# Fitting a nanobody to a nucleotidyltransferase surface

How can one binder cover greasy side chains while also satisfying the charges around them? This site on a nucleotidyltransferase domain-containing protein from Olsenella sp. YH-ols2217 mixes phenylalanines and leucines with acidic and basic residues. Burying hydrophobic surface generally pays, but taking water away from a charge is costly unless a partner replaces it.

The target sequence is: MVLTIDRITQAVHSACRGRPVSAAFLFGSYARGEATAESDVDLRIECTGCYRFSDVLDIQEALERELGLSVDVLSKPKRLMAPEFRAALDRDERLICVTQ

The starting nanobody is: QVQLQESGGGLVQAGGSLRLSCAASGGERFRKYMAWFRQAPGKAREFAAGITWAYGDIDYEDSVKGRFTISRDNAKNTMYLQMNSLKPEDTAVYYCAAAKRQVSTWPYLESHYDYWGKGTQVTVSS

Backbone model:
Amino acid sequence: MVLTIDRITQAVHSACRGRPVSAAFLFGSYARGEATAESDVDLRIECTGCYRFSDVLDIQEALERELGLSVDVLSKPKRLMAPEFRAALDRDERLICVTQ
Amino acid sequence: QVQLQESGGGLVQAGGSLRLSCAASGGERFRKYMAWFRQAPGKAREFAAGITWAYGDIDYEDSVKGRFTISRDNAKNTMYLQMNSLKPEDTAVYYCAAAKRQVSTWPYLESHYDYWGKGTQVTVSS
Repeated sequence: MVLTIDRITQAVHSACRGRPVSAAFLFGSYARGEATAESDVDLRIECTGCYRFSDVLDIQEALERELGLSVDVLSKPKRLMAPEFRAALDRDERLICVTQ
Repeated sequence: QVQLQESGGGLVQAGGSLRLSCAASGGERFRKYMAWFRQAPGKAREFAAGITWAYGDIDYEDSVKGRFTISRDNAKNTMYLQMNSLKPEDTAVYYCAAAKRQVSTWPYLESHYDYWGKGTQVTVSS
């Protein structure tokens, strides 16, 4: 089943509540409008302060439970990613969530 | 379930090259990040290089950066480590590891990896 951006956005807001996340971006096939029933949901999160690996794991598990699909959550700062991947993100990613 | 099998280890003279392979079985959703660790005699097992399977983003330990190149072939479900300019200090058992989660922010911790190969010996003679 292909999810809507609104459905994904709602789930991301819920999963990130109370965690040190300042923004979330959709990328990959969902961001390009090319998703199929077999597509993963691909997210990149920007974190504040002293986030932990358990925060990323908990978000991923909560999203997978809520959406019923495989979800990839990347938390590595974009400036540290390989140039080719960083360029693809700059071209394709869509901001779906901002928190303070 | 993921199973991992390393190959390509051996004996090589300092300055030489080797290419390690890690054949993976199981679904890609169970191996979202894959890595090479190495364990020198009497030392802790340490991260050497890792790759995000779907996206090809790469991490290297400082001591191998510029000499080792990690890559993967999606069609063959195989990860590679090209090791050039080998030094005696590179002598170790090299292990393939896979994580069900994206661990690219914290790739160096063994506890983040869910599946491990049996290892392949690399010996670099002076």

Every structure and every effect on binding described here comes from computational prediction, with no laboratory test behind it. Numbering runs sequentially along each chain, without an antibody scheme. Mutations are always in the nanobody, and each mutant is built on and compared with the incumbent, the best design up to that point.

## CDR2 and the target's K76

Is it correct to say that D57R outperforms the starting design? No, it is predicted to underperform. In CDR2, D57 forms a salt bridge with target K76, hydrogen bonds to the backbone of A82 and rests against M81 and F85. The mutant cannot be placed reliably, perhaps because arginine brings bulk and positive charge next to that lysine.

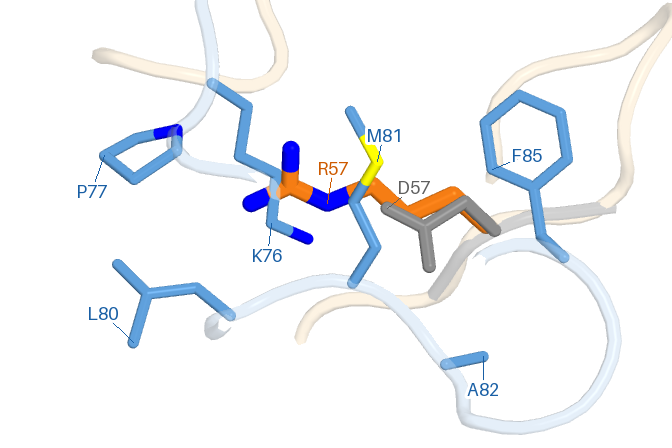
D57R is overlaid on the earlier pose near target K76, M81, A82 and F85, with the old side chain gray, the new one orange and target residues blue. In every panel, a dashed line is a polar contact in that particular model; some don't hold up in repeat predictions, and the text doesn't count them.

Would a mutant with Y55F, D57M, R101D and W106L bind better or worse? Far worse, according to the prediction. It removes the hydroxyl with which Y55 bonds to target D42 and D72, along with the charge of D57. In CDR3, it also replaces R101 and W106, which both lie against target F53. No dependable pose emerges, and the blame cannot be divided.

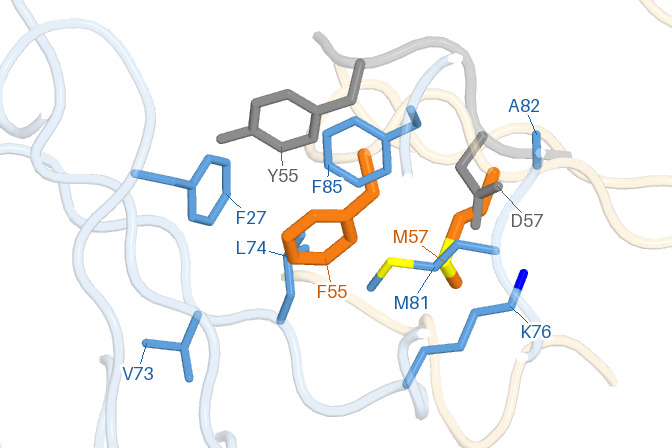
Y55F and D57M are overlaid on the earlier pose near target F27, L74, K76 and F85.

If the incumbent acquires D57E, D59V and V103I, which way does binding move? Sharply downward, most likely, with no trustworthy pose. Both aspartates pair with target K76, while V103 in CDR3 touches target F53. Lengthening one acid and removing the other may spoil the pairing, though the larger isoleucine could also contribute.

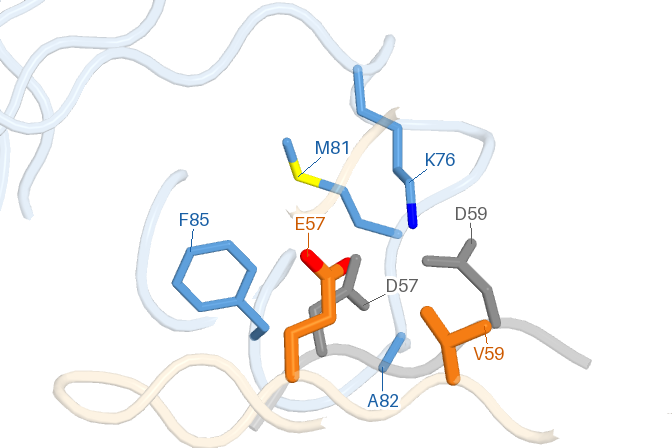
D57E and D59V are shown with target K76, M81, A82 and F85.

## CDR3 and the hydrophobic surface

Is Q102I a gain, a loss or neutral? A predicted gain, and it becomes the incumbent. The CDR3 glutamine lies against target V73 and L74, whereas isoleucine meets D72 and L74. A branched hydrocarbon plausibly suits the leucine better than an amide does. The interface also adjusts: binder R101 gains contact with target Q60 and a salt bridge to E64, while binder Y55 gives up its hydrogen bond to target D72 and its packing against D42 and L74.

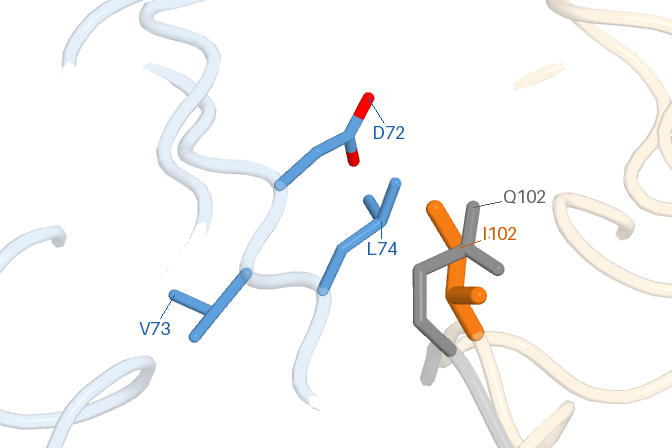
Q102I is shown beside target D72, V73 and L74.

Is the W106Y version a better binder than the incumbent? No, it is modelled as a poorer one. The tryptophan now spreads across target Y51, R52, F53 and V56, and tyrosine keeps only F53. Binder K32 gains bonds to target E64 and the V71 backbone, and binder T105 reaches F53, but these apparently fail to offset the coverage lost in this setting.

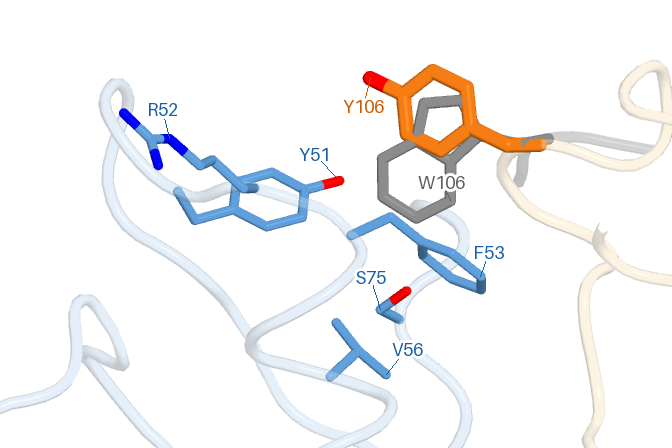
W106Y is shown with target Y51, R52, F53, V56 and S75.

Does combining Y55W, I58E, R101L and S104D outperform the incumbent? No, the model has it underperforming. W55 covers more target surface but lacks the tyrosine's hydrogen bond to target D42. L101 adds contact with target F53 and V56 while surrendering salt bridges to E61 and E64. D104 moves against target K76, which E58 only grazes, as isoleucine did. Trading polar bonds for packing may be the cost, though no mutation is isolated.

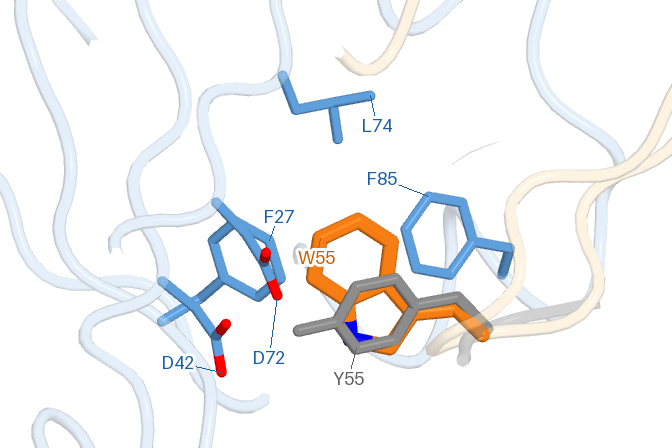
Y55W is shown among target F27, D42, D72, L74 and F85.

## CDR2 and the acidic patch

Should A54R bind better or worse? Neither; its predicted binding is about the same, so the incumbent stays. The CDR2 alanine makes no lasting contact, while arginine forms salt bridges with target D40 and D42. The contacts do not explain the tie, although exposed ion pairs often barely repay the cost of shedding water.

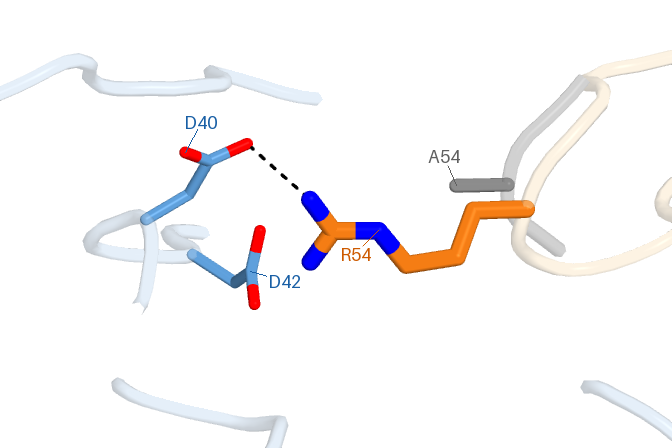
A54R is shown beside target D40 and D42.

Suppose the incumbent takes on Y55F, I58A, I102L and V103L: where does binding go? Steeply down, in the prediction. F55 retains target F85 but loses F27 and the hydrogen bond to D42. L103 loses the valine's contact with target F53, and binder W106 lets go of target R52. L102 keeps the isoleucine's partners, and A58 gains a backbone hydrogen bond to target K76. Conservative-looking swaps can together loosen both loops.

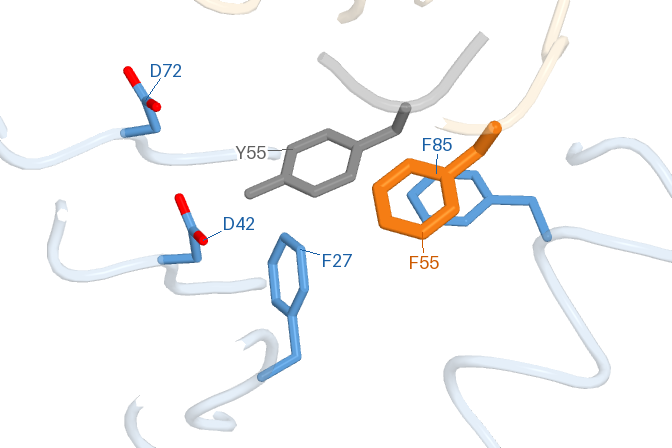
Y55F is shown with target F27, D42, D72 and F85.

Does Y55M count as gain, loss or neutral? It is a computed loss. Methionine still touches target F27 and F85 and adds L74, but cannot reproduce the hydrogen bond to D42. This suggests that the position needs both an aromatic ring and a hydroxyl, a pairing that phenylalanine and tryptophan also lack.

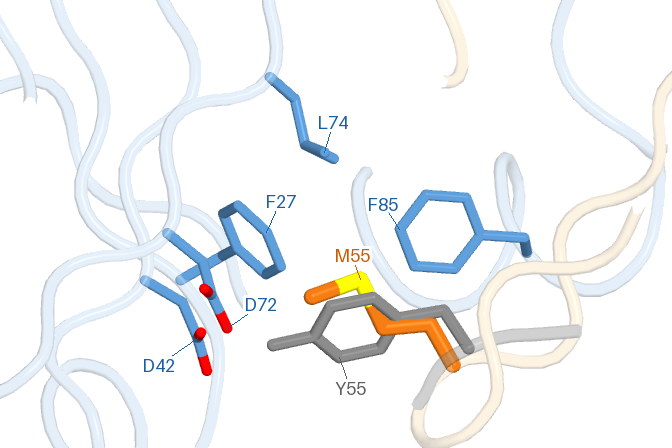
Y55M is shown among target F27, D42, D72, L74 and F85.

## Contacts across the three loops

Is a mutant carrying K32R, D59N and R101K the better binder? No, it is expected to be far poorer and has no reliable pose. In the incumbent, K32 of CDR1 bonds to target S70 and D72, D59 pairs with target K76, and R101 pairs with target E61 and E64. Both positive charges survive, so altered geometry, the missing acid or both may be responsible.

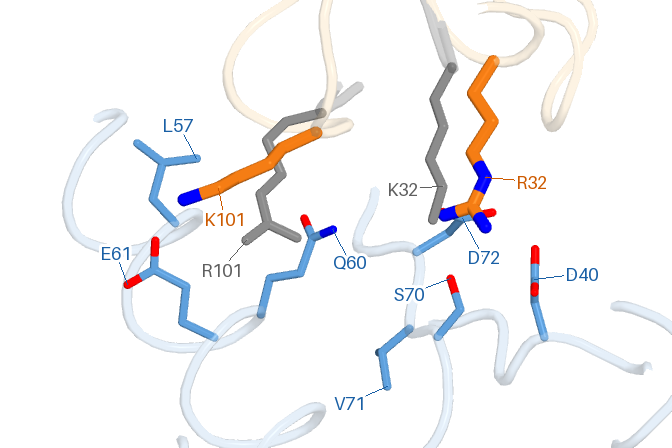
R101K and K32R are overlaid on the earlier pose near target D40, Q60, E61, S70 and D72.

Can K32S, Y55D, R101N and S104V together be said to beat the incumbent? No, they are predicted to fall far short, and placement is uncertain. The mutations remove the positive partners of target E61, E64 and D72 and put an acid where tyrosine bonds to target D42. Electrostatic mismatch is a reasonable guess, since S104 only brushes target K76 and has little contact to lose.

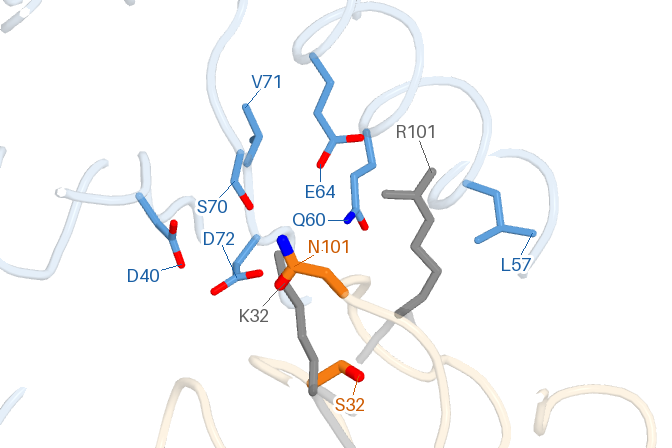
R101N and K32S are overlaid on the earlier pose near target Q60, E64, S70 and D72.

Is binding better or worse with I102Q, W106Y and H112A? Much worse, the model suggests. Q102 keeps target D72 and L74 as neighbors but reverses a favorable mutation. Y106 again touches only target F53, and A112 loses the histidine's contact with that ring. Binder T105 also drops its hydrogen bond to the target K76 backbone. Thinner hydrophobic coverage by CDR3 is a likely cause.

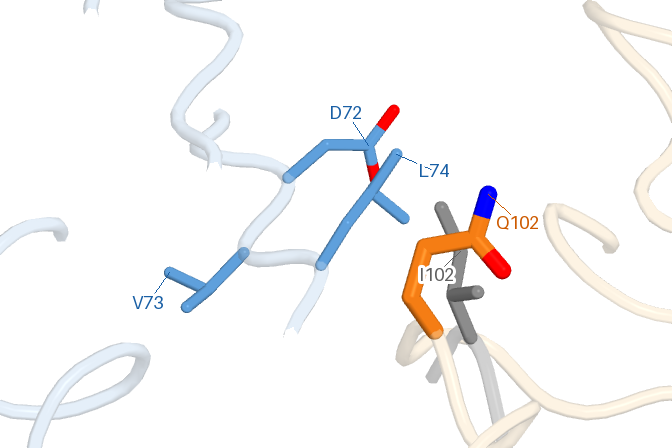
I102Q is shown beside target D72, V73 and L74.

Which direction would D57N alone move binding? Far downward, by prediction, leaving no credible pose. Asparagine nearly matches aspartate in shape and can still hydrogen bond, but it cannot form the salt bridge with target K76. Together with D57R, this points to the negative charge as important.

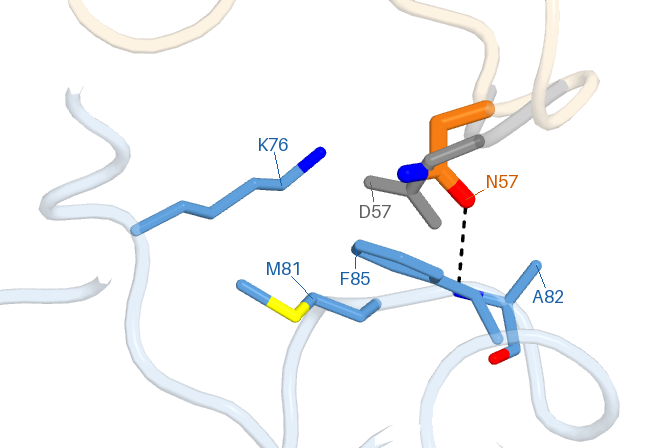
D57N is overlaid on the earlier pose near target K76, M81, A82 and F85.

## The flanking target loops

How should A54R, T105Y, H112L and D114N be labeled together? As a predicted gain, and all four pass into the new incumbent. Y105 exchanges threonine's hydrogen bonds to target S75 and the K76 backbone for packing against K76, P77 and L80. R54 pairs with target D40, L112 retains contact with target F53, and position 114 stays clear of the target. Binder R101 also reaches F53, while binder W106 adds target C50 and a bond to the Y51 backbone. Broader CDR3 packing is a plausible explanation, especially as A54R alone is neutral, but no single mutation can claim the credit.

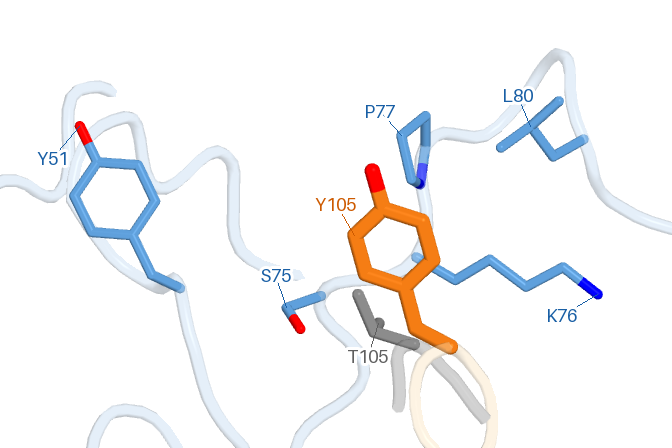
T105Y is shown with target Y51, S75, K76, P77 and L80.

Is the K32H version a better binder than this incumbent? No, it is computed to be much poorer. The lysine here forms salt bridges with target D40 and D72 and a hydrogen bond to S70. Histidine, shorter and mostly uncharged, manages only a hydrogen bond to D72. Binder R54 settles against target D40 but apparently cannot compensate.

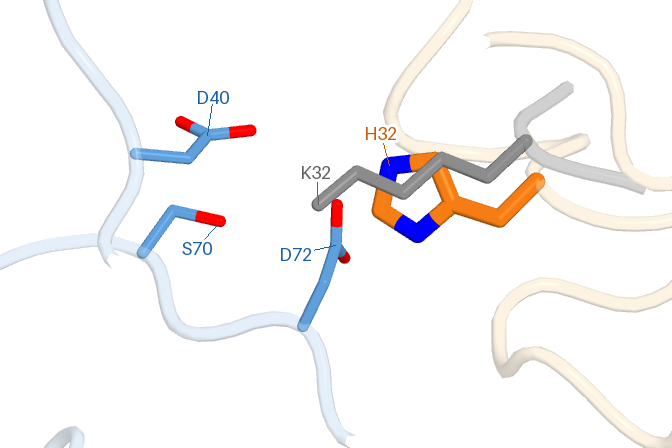
K32H is shown beside target D40, S70 and D72.

Does a mutant with W106Y, Y108D and L109Q outperform the incumbent? Yes, it is predicted to, and it takes over. This time Y106 preserves the tryptophan's coverage of target C50, Y51, R52, F53 and V56. It replaces the bond to the Y51 backbone with bonds to the C50 backbone and S75. Binder positions 108 and 109 make no sustained target contact before or after. Since W106Y alone is unfavorable in an earlier background, these neighbors or the previously adopted mutations may help seat the tyrosine.

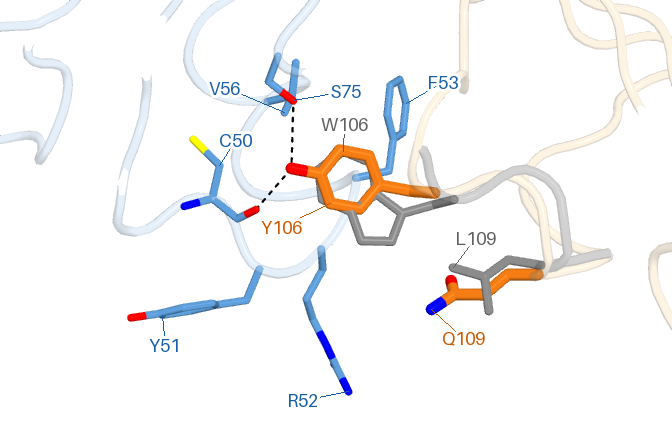
W106Y and L109Q are shown with target C50, Y51, R52, F53, V56 and S75.

## What the target wants

This last mutant is the best overall, with a confidently modelled interface and predicted binding far better than the starting design's. It carries A54R, Q102I, T105Y, W106Y, Y108D, L109Q, H112L and D114N.

Its sequence is: QVQLQESGGGLVQAGGSLRLSCAASGGERFRKYMAWFRQAPGKAREFAAGITWRYGDIDYEDSVKGRFTISRDNAKNTMYLQMNSLKPEDTAVYYCAAAKRIVSYYPDQESLYNYWGKGTQVTVSS

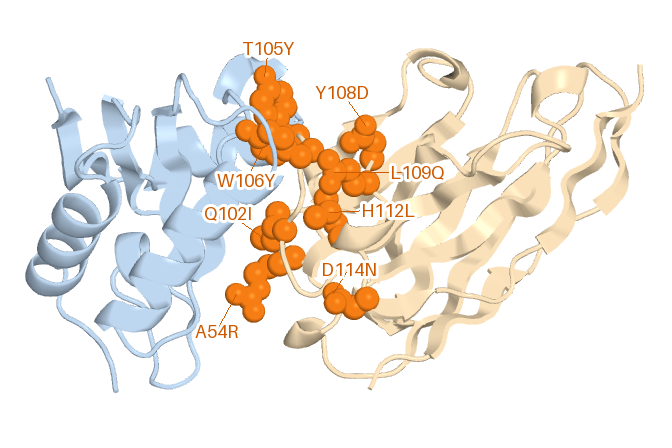
The whole final complex shows the target in pale blue, the binder in pale orange and side chains that differ from the start as orange spheres.

The predictions favor keeping the nanobody's polar anchors: K32 facing target D40, S70 and D72; D57 facing target K76; and Y55, with its ring against target F27 and F85 and its hydroxyl at D42. Each has support from single mutations. D59 near target K76 and R101 near target E64 also look worth keeping, though they change only in combinations.

In CDR3, the predictions favor hydrophobic coverage: I102 against target L74, V103 and L112 against target F53, and Y105 along target K76, P77 and L80. Position 106 calls for an aromatic that spans the target surface around Y51, F53 and V56, and tyrosine manages this only in the final background.

They argue against neutralizing the anchoring charges, trading the Y55 hydroxyl for extra packing, uncovering target F53, or assuming that another salt bridge will strengthen binding by itself.